# Reading a nanobody interface on a BolA family regulator

The nanobody covered a stretch of β-sheet and the neighbouring helices on its target, a BolA family transcriptional regulator from Gammaproteobacteria. This surface mixed aromatic and aliphatic patches with charged side chains. All structures and binding effects described here came from computation, not experiment.

Target sequence: MDPQQIEAILNDNLPLSFVKADGDGSHFQVIAVGDCFDGVSRIKKQKMIYGPLQEHISSGALHALTIKTFTEAQWQKDKKLMFPDLG

Starting nanobody: QVQLAETGGGLVQPGGARTLSCAASESTFRYLDMGWYRQAPGKPRELVAEIEIGGTTYYGDSLKGRFTISRDNAANTVNLQMNNLAPEDTALYYCNALLIVDYRLYEYWGQGTQVTVSS

Structure prediction before any mutation:
Amino acid sequence: MDPQQIEAILNDNLPLSFVKADGDGSHFQVIAVGDCFDGVSRIKKQKMIYGPLQEHISSGALHALTIKTFTEAQWQKDKKLMFPDLG
Amino acid sequence: QVQLAETGGGLVQPGGARTLSCAASESTFRYLDMGWYRQAPGKPRELVAEIEIGGTTYYGDSLKGRFTISRDNAANTVNLQMNNLAPEDTALYYCNALLIVDYRLYEYWGQGTQVTVSS
């Protein structure tokens, strides 16, 4: 399973404005942005991401997943704090 | 490069209070979501509290009201205030940090600090 497959599954199942997946074939990391996360508990957000991916977790195609979610407002507000000037 | 150092563990009497602190590298601290997880013997690791870069906090369902997470930017630490401790709170407490750089998410864990509520 590759990061682009994860992105496609999540986009197909959740109304996201942005998704970015990365990984090394065993562990994957996901950033997901969408107002579907507004007012939602942390546990519910985890279930919203894991649900569409559950078949691949069960089959062993996806082993481990670290998740960070944003609403659109949080994304716009926090972008300047999350992308340090590396130059 | 994120290095996490937990302090504040130890023995506590039932009903007591304790503050755990997690120090992060000065150069990365302001970019971190940080939090606390715990693992009791024979149980899965569970979320205790998390504080995001922007200050939003989350708590584990069974822990809200007794535990408070806060961010101390002057000390480059995230603190967990634990009140009214009970034997059920005995666990190894881990600091956790998430860093986003260039649209990639990195996760870091501390070594853990033991909190034991006397039984």

Numbering is sequential along each chain. Each variant was built on and compared with the template, meaning the best design up to that point.

## 1. Y103Q

Y103Q was predicted to diminish binding. The binder's Tyr103, in CDR3, had rested against target Phe18, Trp75 and Phe83, and with glutamine the model found no reliable binding arrangement. A flexible, polar amide was probably a poor substitute for a ring among these aromatics.

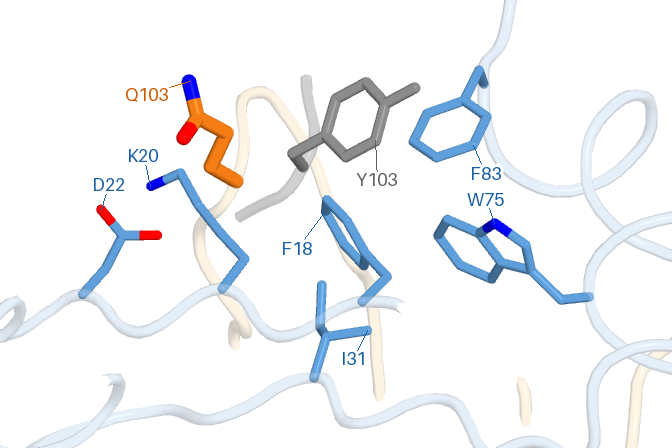
Y103Q overlaid on the template's pose near target Phe18, Trp75 and Phe83, with the old side chain gray, the new one orange and target residues blue. Throughout, dashed lines are the polar contacts of just the one model drawn; the description keeps to bonds found in a majority of the models.

## 2. R30T + E52D + Y103N + L105Y

With R30T + E52D + Y103N + L105Y, the nanobody was less likely to bind, by the model, and its placement became uncertain. Binder Arg30 had no lasting contact, but Glu52 had formed a salt bridge with target Lys68, and Leu105 had covered target Gln29, Ile31, Thr66 and Lys68. The shorter acid, the lost ring at 103 and the added bulk at 105 could each have hurt.

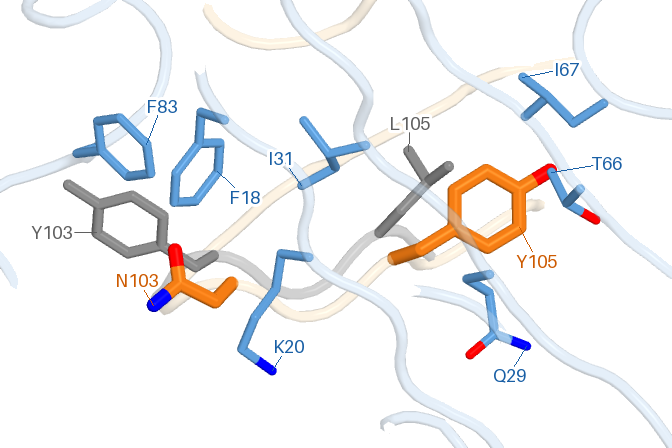
Y103N and L105Y overlaid on the template's pose near target Phe18, Gln29, Ile31 and Thr66.

## 3. Y31R + L98Y

Y31R + L98Y was predicted to diminish binding. The binder's Tyr31, in CDR1, had lain against target Leu81 and Pro84, while its Leu98 only grazed target Thr66. No dependable complex emerged. Arginine may have suited that nonpolar patch poorly, or tyrosine may have crowded CDR3.

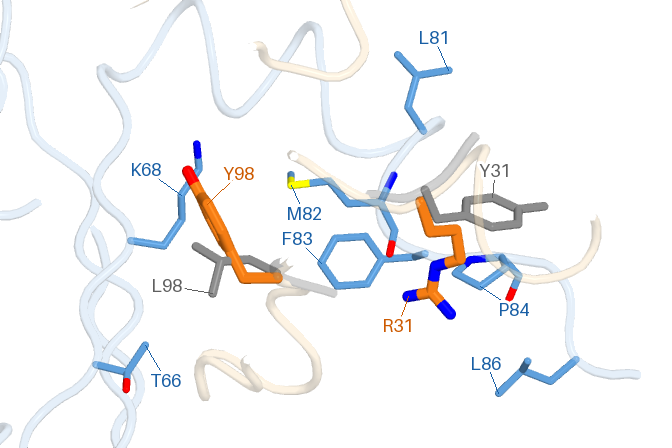
Y31R and L98Y overlaid on the template's pose near target Thr66, Leu81 and Pro84.

## 4. I53L + L98A + L99V + Y103F

The I53L + L98A + L99V + Y103F variant was less likely to bind, by the model, which could not place it securely. Binder Ile53 had touched target Leu81 and Tyr103 the aromatic cluster, while Leu98 and Leu99 had little or no contact. The old contacts did not explain why such mild swaps lost ground.

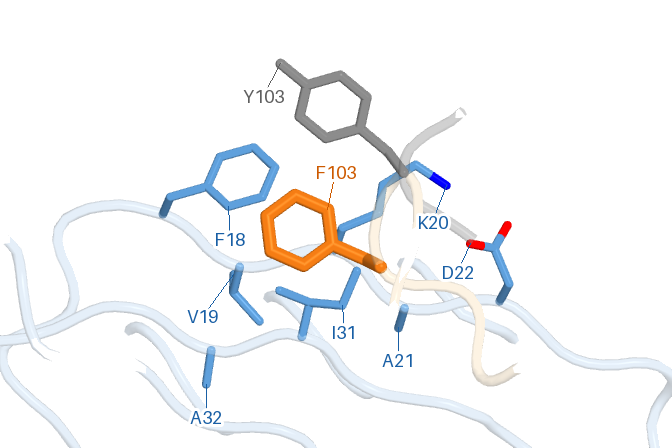
Y103F overlaid on the template's pose near target Phe18, Lys20 and Ile31.

## 5. I53W

I53W left predicted binding about the same. In the binder's CDR2, isoleucine had met target Leu81, and tryptophan also reached Asp78 and Met82. This spot evidently had room for a large ring, but the wider contact brought no clear gain, and the swap was not kept.

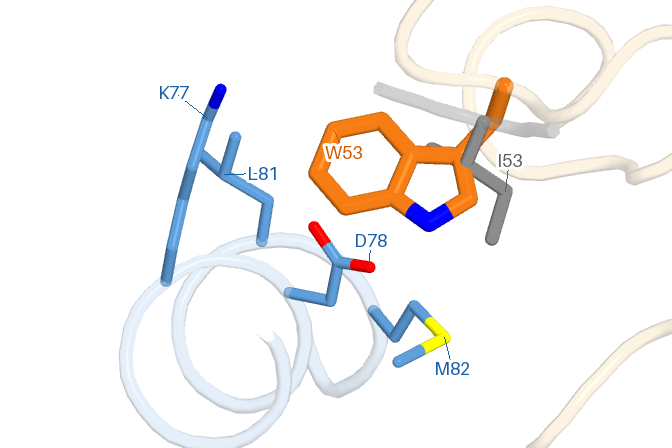
I53W beside target Asp78, Leu81 and Met82.

## 6. Y103H

Y103H made the nanobody less likely to bind, by the model, and left it without a trustworthy position. Histidine kept a ring, but one smaller and more polar than tyrosine's. Target Phe18, Trp75 and Phe83 seemed to prefer a broader nonpolar face.

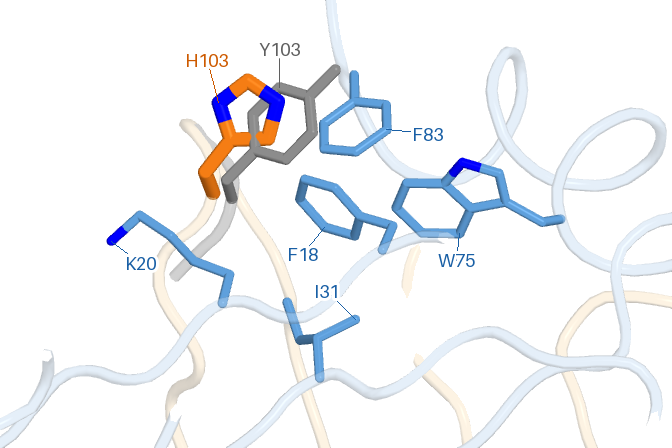
Y103H overlaid on the template's pose near target Phe18, Trp75 and Phe83.

## 7. Y58E + I100Y

Y58E + I100Y was predicted to diminish binding. Binder Tyr58 had leaned on target Arg42 and hydrogen-bonded to Lys45, while binder Ile100 nestled among target Ile31, Phe70 and Phe83. The complex became uncertain despite the acid offered to basic neighbours. Tyrosine may have been too large at 100, though neither swap was tested alone.

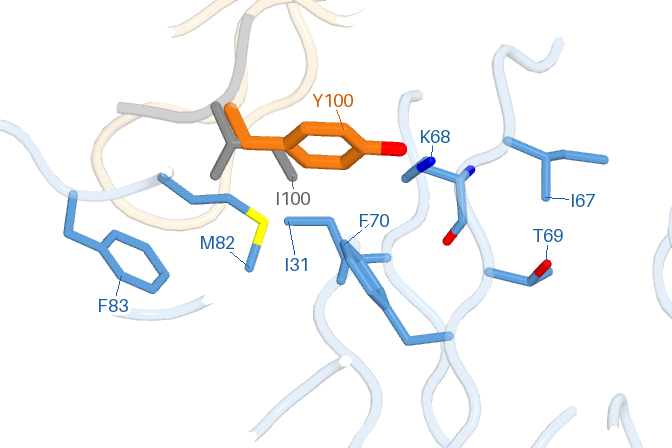
I100Y overlaid on the template's pose near target Ile31, Phe70 and Phe83.

## 8. I100W + E107R

The model rated I100W + E107R less likely to bind and settled on no convincing arrangement. Tryptophan brought still more bulk to the site of binder Ile100, and arginine replaced Glu107, which had hydrogen-bonded to target Thr66. Crowding, loss of that bond, or both could account for the result.

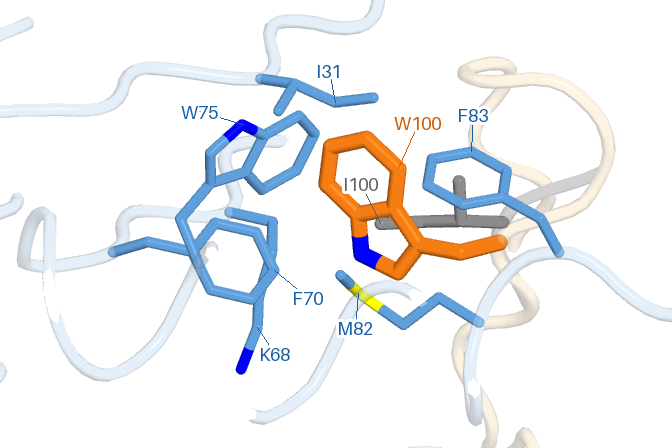
I100W overlaid on the template's pose near target Ile31, Phe70 and Phe83.

## 9. I53F + Y103K

I53F + Y103K was predicted to diminish binding, with no reliable docking. Binder position 53, beside target Leu81, had already tolerated tryptophan. Lysine was therefore the likelier cause, since it put a charge where a ring had met target Phe18, Trp75 and Phe83.

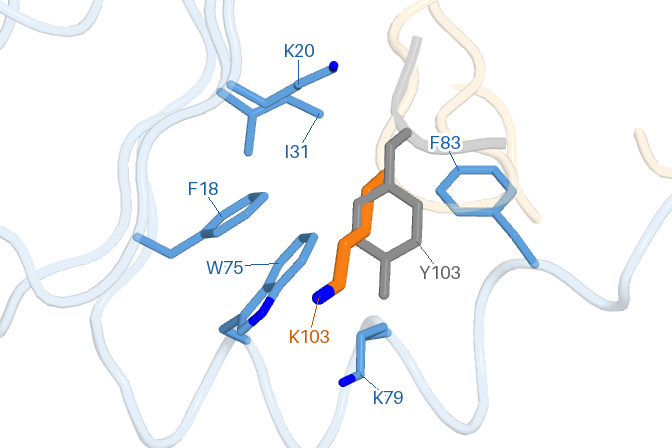
Y103K near target Phe18, Lys20, Trp75 and Phe83.

## 10. D33G + D102I

D33G + D102I was far less likely to bind, by the model, and its placement was unresolved. The binder's Asp33, in CDR1, had formed a salt bridge with target Lys68, whereas its Asp102 only brushed target Phe83. Losing the bridge was the simplest explanation, although either swap might also have reshaped its loop.

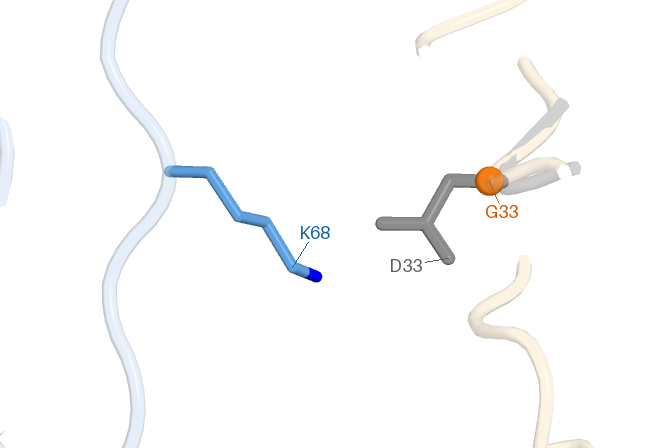
D33G overlaid on the template's pose beside target Lys68.

## 11. D33R + E107Y

D33R + E107Y was predicted to diminish binding sharply, again without a credible complex. Arginine set a positive charge where binder Asp33 had paired with target Lys68, and tyrosine replaced the glutamate bonded to target Thr66. Both variants lacking Asp33 fell steeply, suggesting that this acid mattered, though each carried another swap.

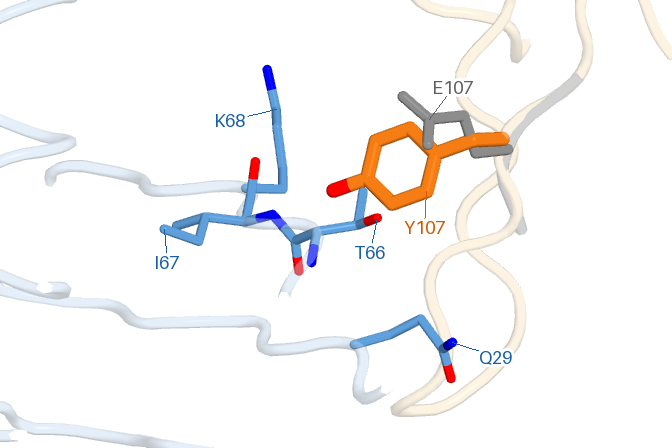
E107Y overlaid on the template's pose near target Gln29, Thr66 and Lys68.

## 12. Y58L + L105M

With Y58L + L105M, binding was less likely, by the model, and the orientation was in doubt. Leucine at binder position 58 could not hydrogen-bond to target Lys45. Methionine, more flexible than binder Leu105, may have fitted less snugly over target Gln29, Ile31, Thr66 and Lys68. Their effects could not be separated.

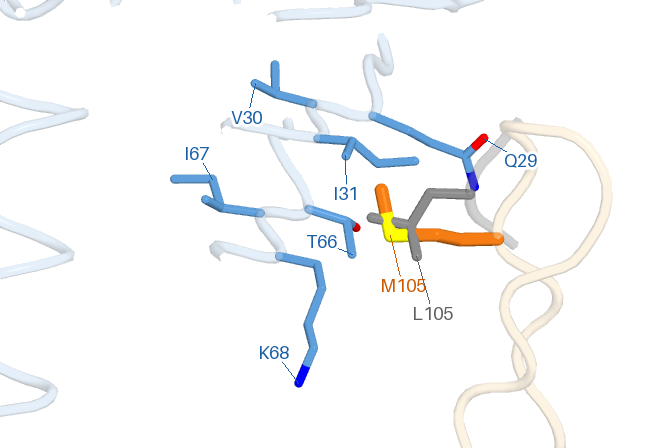
L105M near target Gln29, Ile31, Thr66 and Lys68.

## 13. L98K + Y103F

L98K + Y103F was predicted to boost binding and became the template. Binder Lys98 pressed against target Thr66, which leucine had only grazed, though it also approached the like-charged target Arg42. Binder Phe103 kept target Phe18 and Trp75 but lost Phe83. Elsewhere, binder Leu32 gained contact with target Lys68, Phe70 and Asp78, and binder Tyr58 lost its bond to target Lys45.

The interface appeared to have resettled. Neither swap could take the credit alone, especially as Y103F had also been part of unfavorable variant 4.

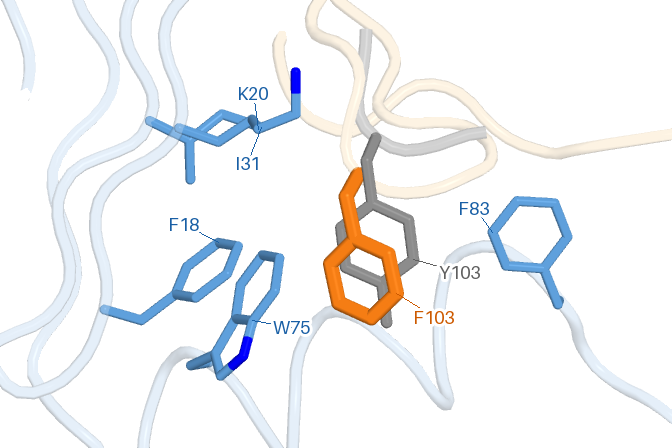
Y103F among target Phe18, Trp75 and Phe83.

## 14. R30Y + I53V + I100V + R104N

R30Y + I53V + I100V + R104N was far less likely to bind, by the model, which found no firm placement. Binder Arg30 had only skimmed the target. The valines shortened binder Ile53, now against target Asp78, Leu81 and Met82, and binder Ile100, against target Ile31, Phe70 and Met82. Asparagine removed the positive charge beside target Asp22. Several losses may have added up.

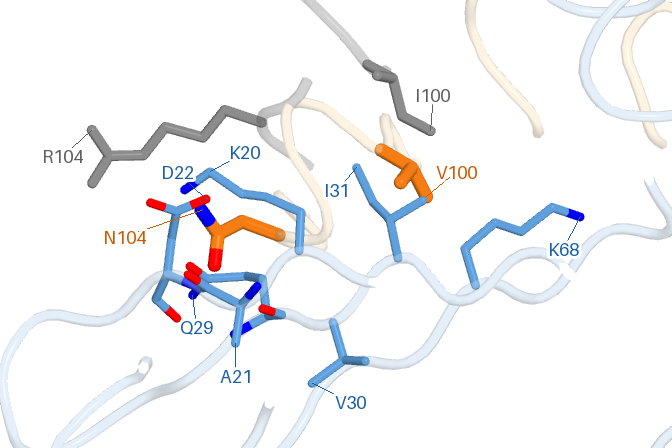
I100V and R104N overlaid on the template's pose near target Lys20, Asp22 and Ile31.

## 15. L32V

L32V was predicted to boost binding and was carried forward. In CDR1, leucine had touched target Lys68, Phe70, Asp78 and Met82. Valine kept only the nonpolar Phe70 and Met82, while binder Arg30 settled against target Met82. The smaller side chain perhaps let the loop sit more comfortably.

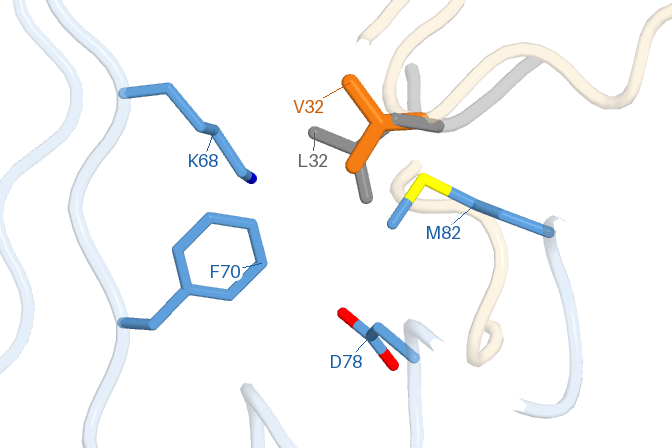
L32V beside target Lys68, Phe70, Asp78 and Met82.

## 16. T28S + R30I + I53L + Y58S

T28S + R30I + I53L + Y58S was more likely to bind, by the model, and became the template. Binder position 28 stayed out of steady contact. Binder Ile30 met target Met82 as arginine had, plausibly a better nonpolar match. Binder Leu53 kept target Asp78 and Leu81 but left Met82, and binder Ser58 still touched target Arg42.

Elsewhere, binder Phe103 regained target Phe83, Glu50 came to lie against target Arg42, and Val32 traded target Phe70 for Lys68. The gain belonged to the set as a whole.

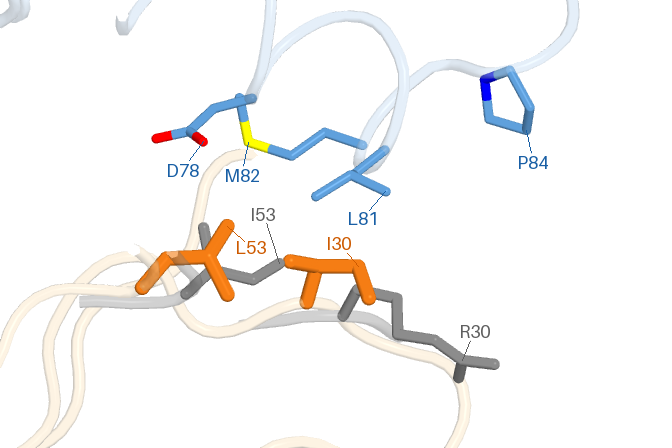
I53L and R30I near target Asp78, Leu81 and Met82.

## 17. L105V + E107D

L105V + E107D was predicted to diminish binding greatly. Binder Val105 kept target Gln29, Ile31 and Thr66 and added a backbone hydrogen bond to Gln29, but no longer reached Ile67 or Lys68. Binder Asp107 lost glutamate's hydrogen bond and scarcely met target Thr66, which binder Lys98 also left. Relief of a like-charge approach between binder Arg104 and target Lys20 did not compensate. The shortened side chains apparently covered too little of the sheet.

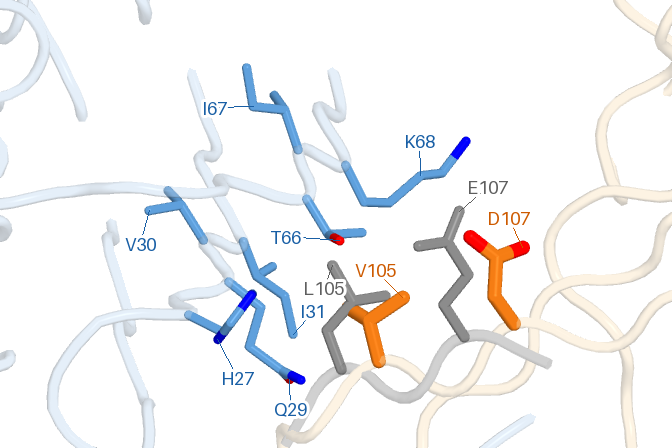
L105V and E107D near target Gln29, Ile31, Thr66, Ile67 and Lys68.

## What the target favored

Variant 16 was the best overall, carrying T28S + R30I + L32V + I53L + Y58S + L98K + Y103F. It was far more likely to bind than the start, by the model, although confidence in its interface was only moderate.

Final nanobody: QVQLAETGGGLVQPGGARTLSCAASESSFIYVDMGWYRQAPGKPRELVAEIELGGTTSYGDSLKGRFTISRDNAANTVNLQMNNLAPEDTALYYCNAKLIVDFRLYEYWGQGTQVTVSS

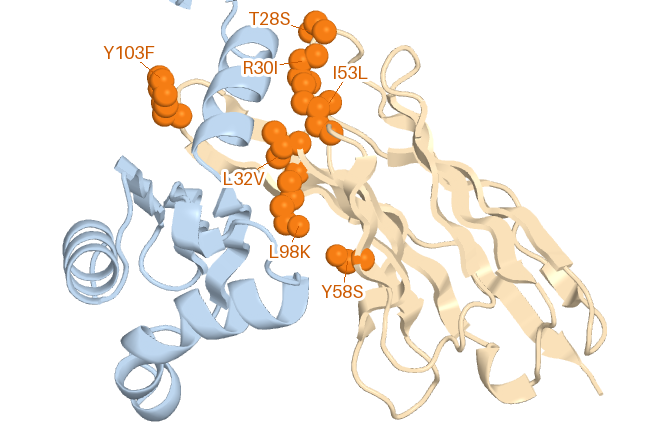
The final complex, with the target pale blue, the binder pale orange and side chains that differ from the start shown as orange spheres.

The predictions favored acids facing the target's basic residues: binder Asp33 and Glu52 at target Lys68, and binder Glu50, supported by framework Tyr37 and Leu47, at target Arg42. Binder Arg104 paired with target Asp22, and Glu107 hydrogen-bonded to target Thr66.

Nonpolar contacts supplied the rest. The model favored phenylalanine or tyrosine at binder position 103 against target Phe18, Trp75 and Phe83, isoleucine at 100 by target Ile31 and Phe70, and leucine at 105 across the sheet. Aliphatic residues at binder positions 30, 32 and 53 suited the helix bearing target Leu81 and Met82. Binder position 58 did not need a ring in the final design.

Much of this evidence came from combined swaps, and some positions were never varied. Within those limits, the predictions argued against polar or charged replacements for the ring at binder position 103, resizing Ile100, removing Asp33, and shortening Leu105 and Glu107 together.